Side-chain substitutions in a minibinder against prefoldin subunit alpha

The target is prefoldin subunit alpha from Methanococcoides: MSETSEQDARNLAAQHRELQQNAESVNQQLGMVQMSIEDCTRAILTLEELKSASGAINTMIPLGAGALIHANIADVDKIVVSVGAGISVEKTPTEAIETLTQRKEELGKVVERLNGTLTQIGQRLASIESAVGNRPPQ

The starting design is a 67-residue minibinder: SPDYSGLSPAQKEALMQEVARQFEELVEAGRRWMLEQGGTEDAKRGFDILVYLLEIYAAARNRAIAQ

Structure prediction before any mutation:
């Protein structure tokens, strides 16, 4: 039993732990991106309602804690959309829907990349587990 | 913002159930308002917008609780 064999086992265990931490980080990023996609979807649905309107819209705005306030949306043609770097622009509902749809498509590509990264990490973890763990002695 | 990190998983689940209960209650209040307006197409649009806003608020609450 050489010290080199024990050092190899410790090095593999350290790699395995690092990869698990990386996988957890990627999963957290994936969750945030998926929530952003859901937020885009809800905003698009709301904008479709505004686009269907022929004038001002009466609605209620949630204030939290079970409270609502009556509101009239007088100018449904002016949607403020954040485009990054602390910058926002005014758009019509149709233009805002287009922007958010493109954003959803871009986020979908990020989801694909993160899933690919998780697959690669998973394959690497399985390889390490086979080299160190309970593989058959045969 | 509220700190939920000291809560057990069961306590977090109970809070999320309360969020769902409040959502249903406020949707029903909005539906009653829509019917009081005569159920017009404008009132239906207002009700649909309220439901989407409530979904956004409930999702944000649930994300905060789950952290």
């Amino acid at each position: 039993m050489s010290e080199t064999s024990e050092q190899d086992a410790r090095n593999l265990a350290a790699q395995h732990r690092e990869l698990q931490q990386n996988a957890e980080s990627v999963n957290q990023q994936l969750g945030m991106v998926q929530m952003s996609i859901e937020d885009c979807t809800r905003a698009i649905l709301t904008l479709e309602e505004l686009k269907s309107a022929s004038g001002a819209i009466n609605t209620m705005i949630p204030l939290g804690a079970g409270a609502l306030i009556h509101a009239n949306i007088a100018d449904v043609d002016k949607i403020v959309v954040s485009v990054g770097a602390g910058i926002s622009v005014e758009k019509t509902p149709t233009e805002a829907i287009e922007t958010l749809t493109q954003r959803k498509e871009e986020l979908g590509k990020v989801v694909e990349r993160l899933n690919g990264t998780l697959t690669q990490i998973g394959q690497r973890l399985a390889s390490i587990e086979s080299a160190v763990g309970n593989r058959p002695p045969q | 913002s509220p700190d939920y990190s000291g809560l057990s998983p069961a306590q977090k689940e109970a809070l999320m159930q309360e969020v769902a209960r409040q959502f249903e209650e406020l949707v029903e209040a909005g539906r009653r308002w829509m019917l009081e307006q005569g159920g017009t197409e404008d009132a239906k649009r207002g009700f649909d917008i309220l439901v989407y806003l409530l979904e956004i608020y409930a999702a944000a609450r649930n994300r905060a609780i789950a952290q």

The site on the target includes a helical stretch from Met35 to Ser52, which carries the charged residues Glu38, Asp39, Arg42 and Glu49. Beside it, strands and loops present a largely nonpolar surface that includes Ile57, Met60, Pro62 and Leu68. The binder's first helix lies against this surface, while its second helix touches both regions.

All structures and binding effects described here come from computation rather than measurement. Each mutant is made from, and compared with, the working design, meaning the best design so far. Substitutions always refer to the binder.

The first mutant combines p.Gly30Phe, p.Ile49Arg and p.Leu53Phe. Binder Gly30 grazes target Met60, binder Ile49 rests against target Glu49, Ile57 and Thr59, and binder Leu53 meets target Pro62. The predicted verdict is reduced binding. No reliable placement emerges for the mutant. Three larger side chains may crowd the interface, but their effects cannot be separated.

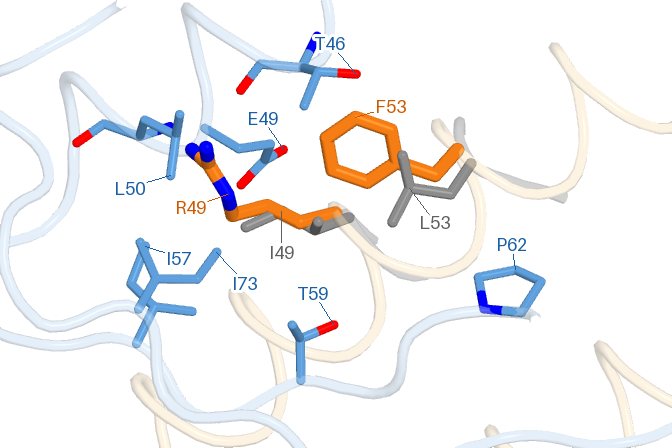
Substitutions p.Ile49Arg and p.Leu53Phe are overlaid on the earlier pose, with old side chains gray, new ones orange, and target residues, including Glu49, Ile57 and Pro62, blue. Each close-up shows one of several predicted models, with close polar atoms joined by dashes; the text follows the consensus of the predictions, so the two can differ.

In the second helix, p.Leu54Tyr replaces another leucine that touches target Pro62. Following this substitution, the complex is predicted to show impaired binding. Its geometry is uncertain, though a rigid ring with a hydroxyl may fit beside the proline less well than leucine does.

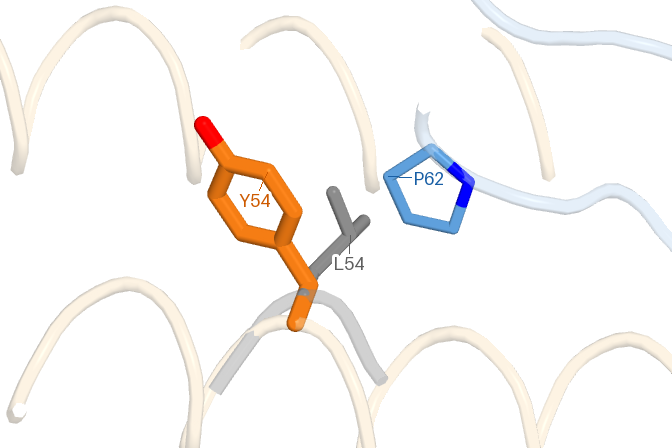
Substitution p.Leu54Tyr is overlaid on the earlier pose beside target Pro62.

In the first helix, p.Leu26Thr alters a residue lying against target Gly66 and Leu68. The computed binding outlook is likely neutral, and the working design keeps leucine. Threonine loses target Gly66 but still reaches Leu68, which suggests that a smaller side chain with some nonpolar surface suffices.

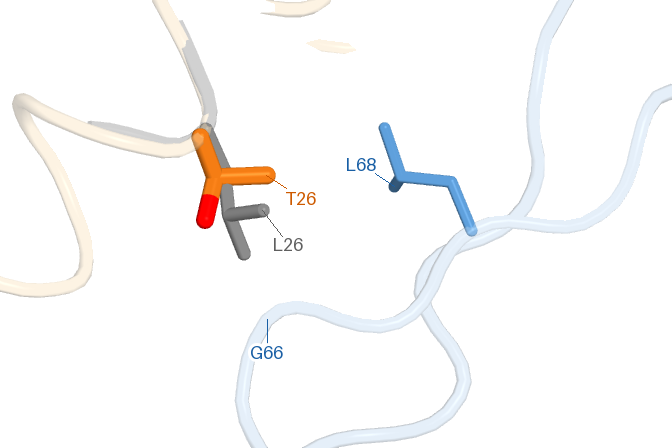
Substitution p.Leu26Thr is shown with target Gly66 and Leu68.

The substitution p.Arg45Glu reverses the charge of a second-helix residue that touches target Ser52 and Ala53 and hydrogen-bonds to the Ser52 backbone. The modelled verdict is reduced binding. The new contacts are unresolved, but glutamate is shorter, cannot donate a hydrogen bond as arginine does, and may be repelled by nearby target Glu49.

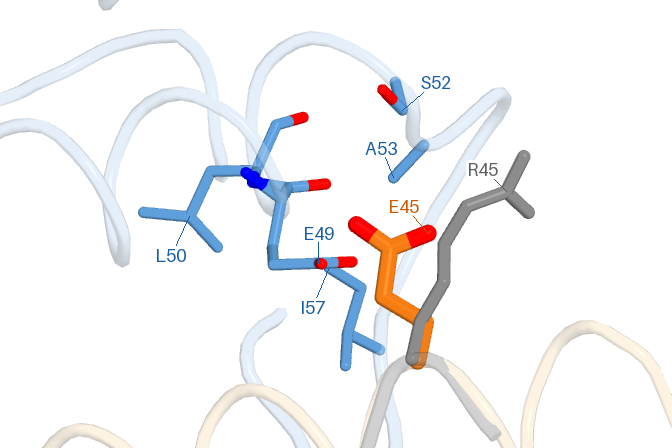
Substitution p.Arg45Glu is overlaid on the earlier pose near target Glu49, Ser52 and Ala53.

With p.Gly30Ile, the first-helix glycine that skims target Met60 is changed alone. The resulting complex is expected to show impaired binding, and its arrangement is in doubt. The space over the methionine may be too shallow for a branched side chain, which would also fit the result for the mutant containing phenylalanine here.

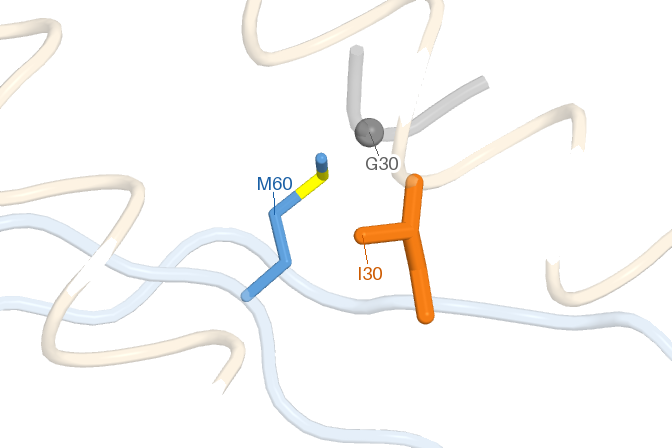
Substitution p.Gly30Ile is overlaid on the earlier pose beside target Met60.

Binder Gly46, in the second helix, makes a backbone hydrogen bond to target Thr59, and p.Gly46Ser gives it a small side chain. The predicted binding outlook is likely negative. There is no dependable model of this complex, but such a bond brings the helix close to the target strand, perhaps too close to admit even serine.

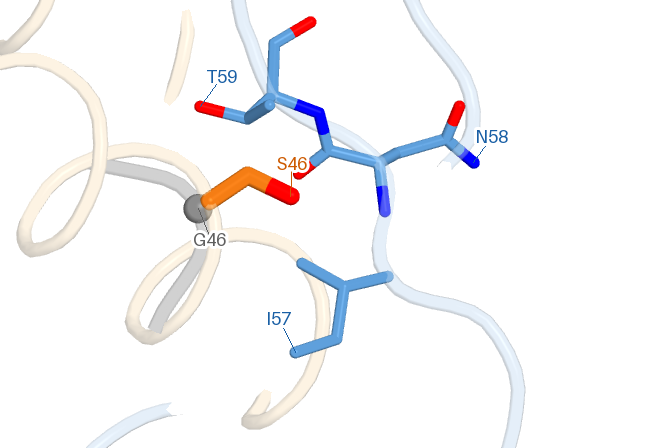
Substitution p.Gly46Ser is overlaid on the earlier pose against target Ile57, Asn58 and Thr59.

The next mutant carries p.Leu54Asn, p.Glu55Asp and p.Tyr57Val, all in the second helix. Binder Leu54 and Tyr57 touch target Pro62, the tyrosine also hydrogen-bonding to its backbone, while binder Glu55 just brushes target Arg42. The computed verdict is reduced binding, with no clear placement. Polar asparagine may cover the proline poorly, although any of the three changes could be responsible.

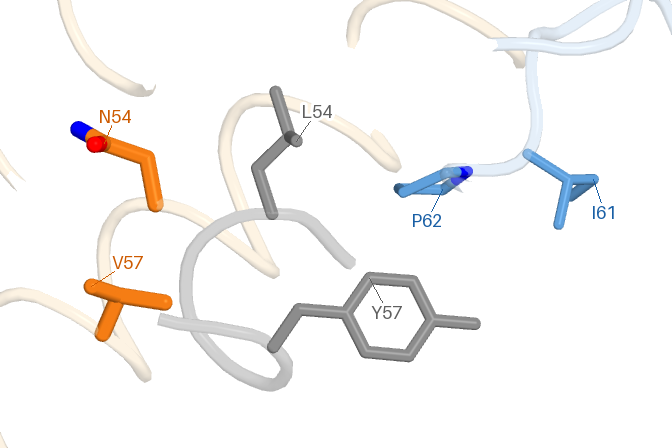
Substitutions p.Tyr57Val and p.Leu54Asn are overlaid on the earlier pose near target Ile61 and Pro62.

The substitution p.Trp33Ile replaces a first-helix tryptophan that spans target Asn58, Met60 and His70. Following it, the complex is predicted to show impaired binding. Where isoleucine would sit is unclear. Since it too is hydrophobic, the breadth of the indole ring is probably what matters on these strands.

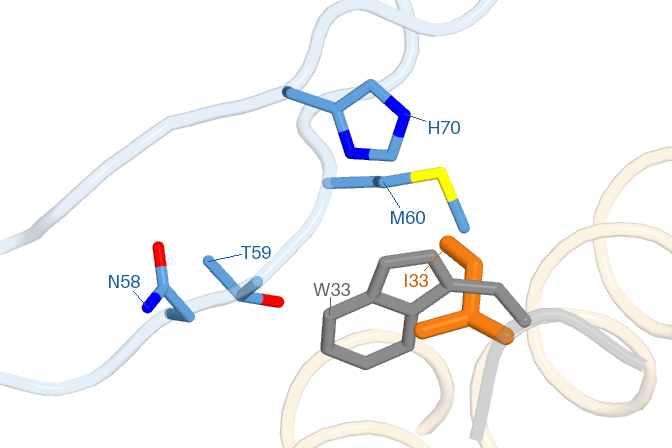
Substitution p.Trp33Ile is overlaid on the earlier pose with target Asn58, Met60 and His70.

In p.Ile49Ser, serine replaces the isoleucine nestled among target Glu49, Ile57 and Thr59. The modelled binding outlook is likely negative, so the starting sequence remains the working design. The mutant cannot be positioned reliably, but a small polar residue would plausibly leave a gap between the target's helix and strand.

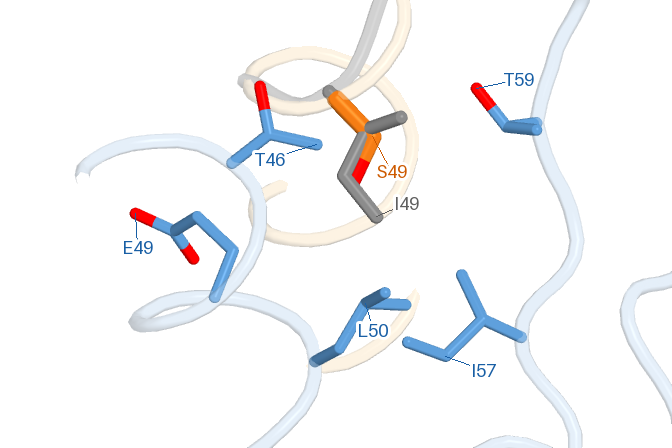
Substitution p.Ile49Ser is overlaid on the earlier pose among target Glu49, Ile57 and Thr59.

The substitution p.Tyr57Glu changes only the tyrosine that rests on target Pro62 and bonds to its backbone. The predicted verdict is improved binding, and this mutant becomes the working design. Glutamate makes only glancing contact with target Pro62, Gly64 and Ala65. Elsewhere, binder Gln22 now meets target Gly66, and binder Tyr52 leaves target Glu49. The local contacts do not explain the gain, though removing the ring may let the binder settle differently.

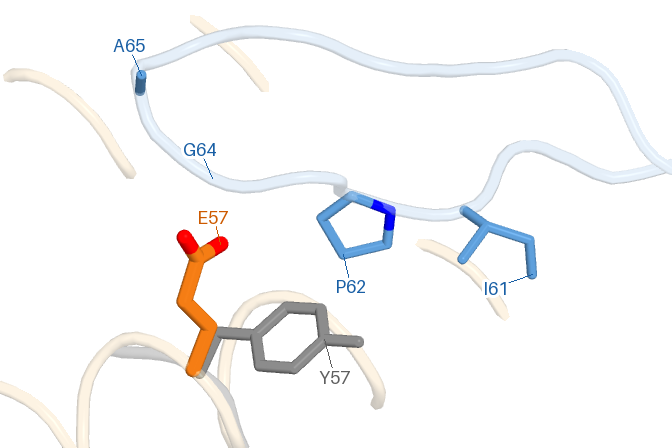
Substitution p.Tyr57Glu is shown with target Pro62, Gly64 and Ala65.

On this background, p.Trp33Gln puts an amide in place of the ring covering target Asn58, Met60 and His70. Following the change, the complex is expected to show greatly impaired binding. No trustworthy contacts can be assigned. With neither isoleucine nor glutamine standing in for tryptophan, a broad aromatic face appears important.

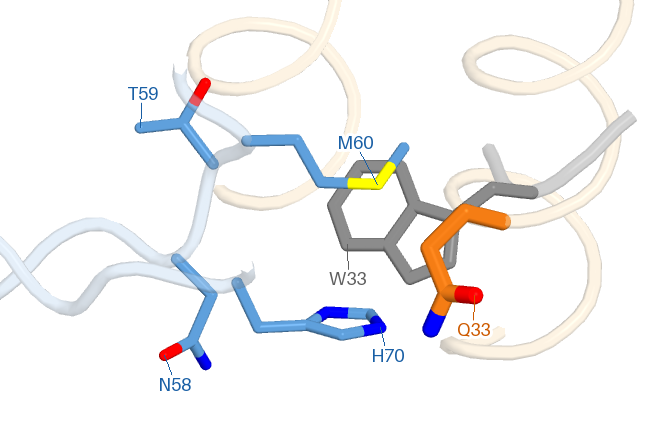
Substitution p.Trp33Gln is shown with target Asn58, Met60 and His70.

The substitution p.Leu26Glu introduces a charge where leucine meets target Gly66 and Leu68. The computed binding outlook is strongly negative, and the mutant's placement is uncertain. Because threonine is tolerated, the likely difficulty is the cost of stripping water from a carboxylate against a nonpolar patch.

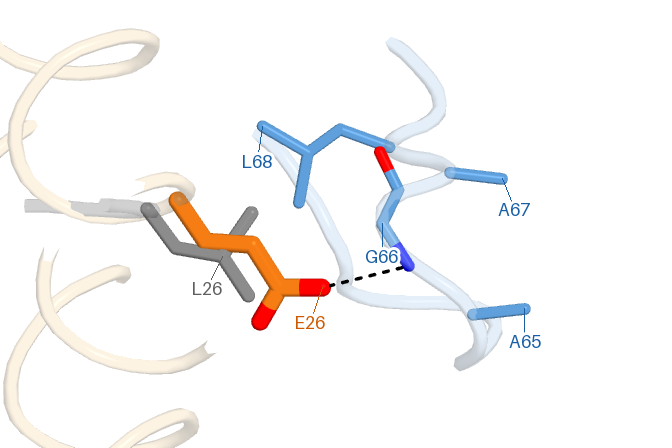
Substitution p.Leu26Glu is shown with target Ala65 through Leu68.

With p.Gly46Tyr, an aromatic ring is added where the binder backbone bonds to target Thr59. The predicted verdict is greatly reduced binding. No convincing arrangement is found. Together with the serine result, this suggests that the close approach to the strand leaves room only for glycine.

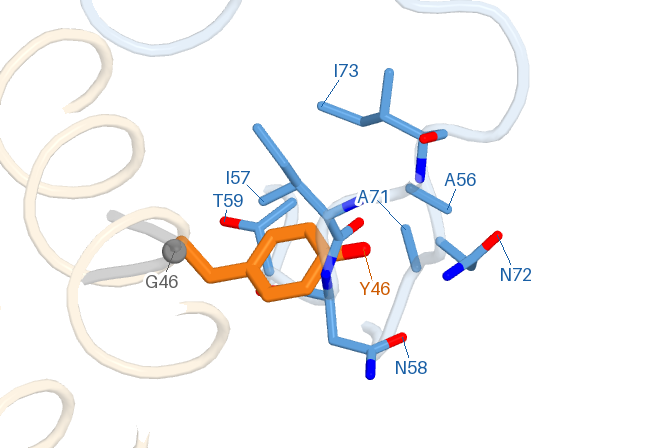
Substitution p.Gly46Tyr is overlaid on the earlier pose near target Ile57, Asn58, Thr59 and Ile73.

The substitution p.Asp48Arg acts on a second-helix aspartate that lies against the likewise negative target Glu49. Following it, the complex is predicted to show greatly improved binding, and the substitution joins p.Tyr57Glu in the working design. Arginine keeps the contact and forms a salt bridge with that glutamate. Binder Arg45 also gains a hydrogen bond to the target Glu49 backbone, and binder Glu55 pairs with target Arg42, while binder Ile49 loses target Thr59 and binder Arg63 is no longer close to Arg42. Turning repulsion into attraction is the likeliest cause of the gain.

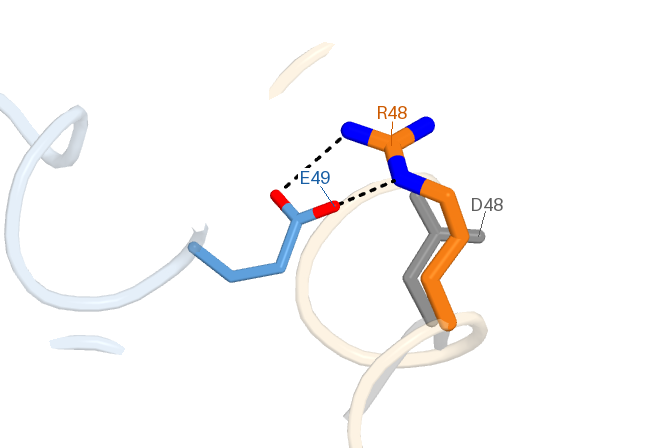
Substitution p.Asp48Arg is shown with target Glu49.

Next comes p.Arg45Tyr. This arginine now touches target Glu49, Ser52, Ala53 and Ile57, engaging the glutamate through both a salt bridge and a hydrogen bond to its backbone. The modelled binding outlook is strongly negative. Tyrosine hydrogen-bonds to the backbones of target Glu49 and Ala53 and retains much of the packing, but the salt bridge is gone. Binder Arg48 also loses its packing against target Glu49, as does binder Leu50 against target Pro62. Taken with p.Arg45Glu, the result suggests a preference for a long, positive side chain.

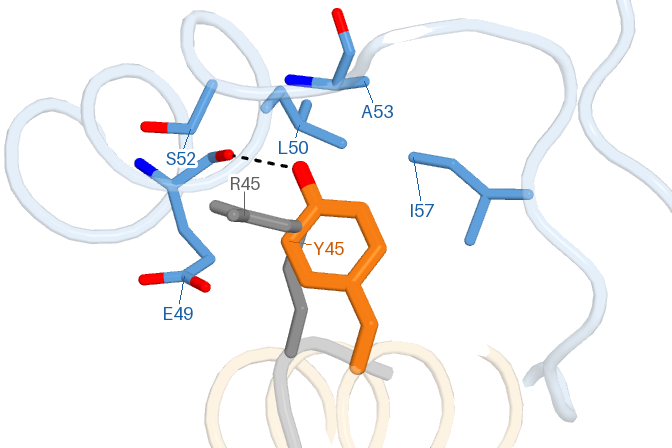
Substitution p.Arg45Tyr is shown with target Glu49, Ser52, Ala53 and Ile57.

Another mutant combines p.Tyr52Arg, p.Glu55Lys and p.Arg63Glu along the second helix. Binder Tyr52 lies on target Leu45 and Thr46, binder Glu55 pairs with target Arg42, and binder Arg63 touches target Met35 and pairs with Asp39. The computed verdict is essentially unchanged binding, and none is carried forward. Binder Arg52 keeps the tyrosine's contacts, while Lys55 hardly reaches target Arg42. Binder Glu63 now forms the salt bridge to Arg42, but sits near target Glu38 and Asp39. Elsewhere, binder Arg45 loses its hold on target Glu49, and binder Ile49 and Leu53 gain packing. These gains and losses may cancel.

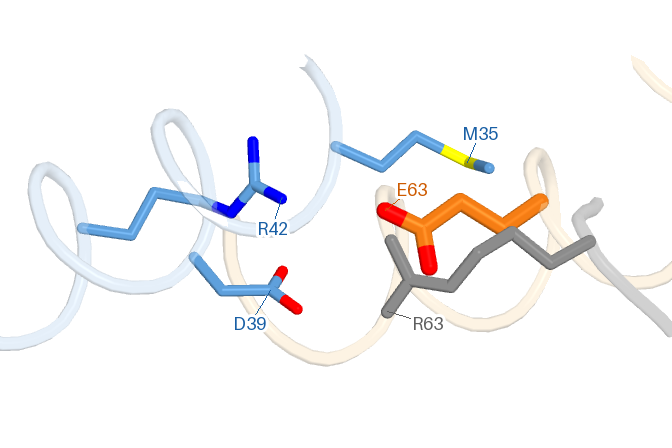
Substitution p.Arg63Glu is shown with target Met35, Asp39 and Arg42.

The substitutions p.Met16Arg, p.Ile56Ala and p.Ala60Met also come together. Binder Ile56 leans on target Arg42, whereas binder Met16 in the first helix and Ala60 in the second have no consistent target contact. Following these changes, the complex is expected to show improved binding, and all three enter the working design. Binder Ala56 scarcely meets target Arg42, and the other two new residues still lack a steady partner. Target Arg42 also loses its salbridge partner, binder Glu55, and again lies near binder Arg63. These contacts do not account for the gain, and no single substitution can be credited.

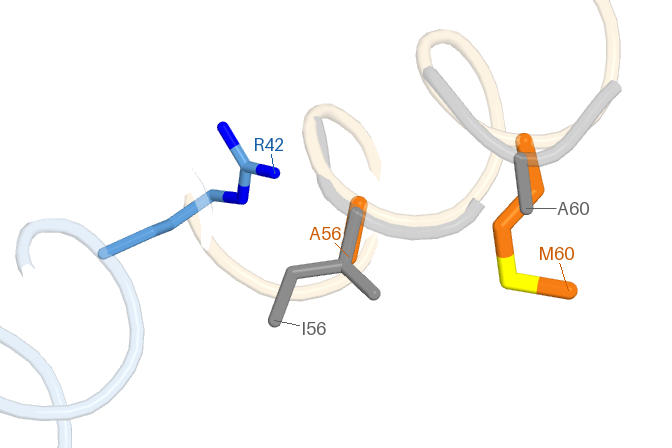
Substitutions p.Ile56Ala and p.Ala60Met are shown with target Arg42.

The substitution p.Arg63Phe replaces an arginine that touches target Met35, bonds to its backbone and pairs with target Asp39, close to the positive Arg42. The predicted binding outlook is likely neutral, so arginine stays. Phenylalanine lies against target Met32 and Met35. Nonpolar contact and relief from repulsion may offset the lost polar bonds.

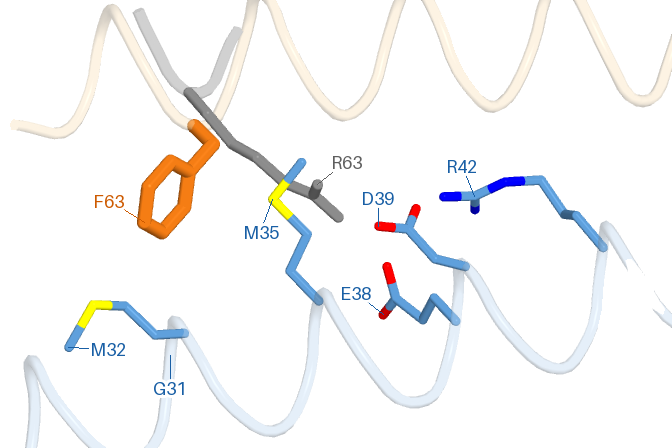
Substitution p.Arg63Phe is shown with target Met32, Met35, Asp39 and Arg42.

The best design of the series carries p.Met16Arg, p.Asp48Arg, p.Ile56Ala, p.Tyr57Glu and p.Ala60Met. It is predicted to bind far better than the starting design, and its interface is modelled with confidence.

Its sequence is: SPDYSGLSPAQKEALRQEVARQFEELVEAGRRWMLEQGGTEDAKRGFRILVYLLEAEAAMRNRAIAQ

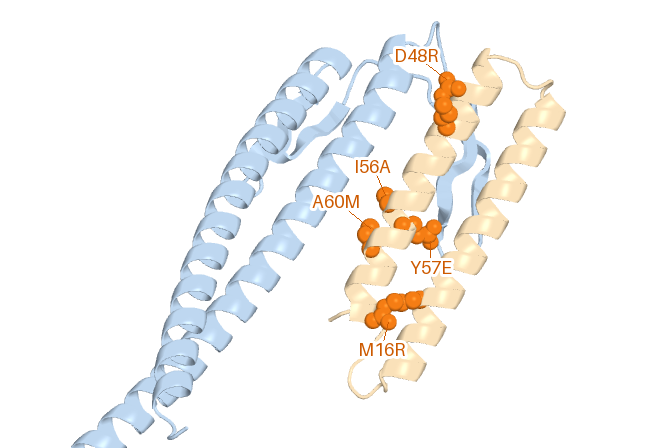
The whole final complex is shown with the target pale blue, the binder pale orange, and side chains that differ from the start as orange spheres.

Against the target's strands and loops, the predictions favor closely fitted nonpolar side chains. Binder Trp33 supplies a broad ring over target Asn58, Met60 and His70, and binder Ile49 fills the space beside target Ile57. Binder Leu50, Leu53 and Leu54 gather around target Pro62, although only Leu54 is tested alone. Binder position 26 accepts leucine or threonine against target Leu68, but not glutamate. Glycine is favored at binder positions 30 and 46, where the side chains tried probably crowd the target, and glutamate is preferred to tyrosine at position 57.

Along the target's helix, the predictions favor arginine at binder positions 45 and 48, both facing target Glu49. Binder position 63 is more permissive, and positions 52, 55 and 56 may be too, though that evidence comes only from combined substitutions. The main things to avoid are negative charge beside target Glu49 or Leu68, added bulk at the two binder glycines or Leu54, and smaller replacements for binder Trp33 or Ile49.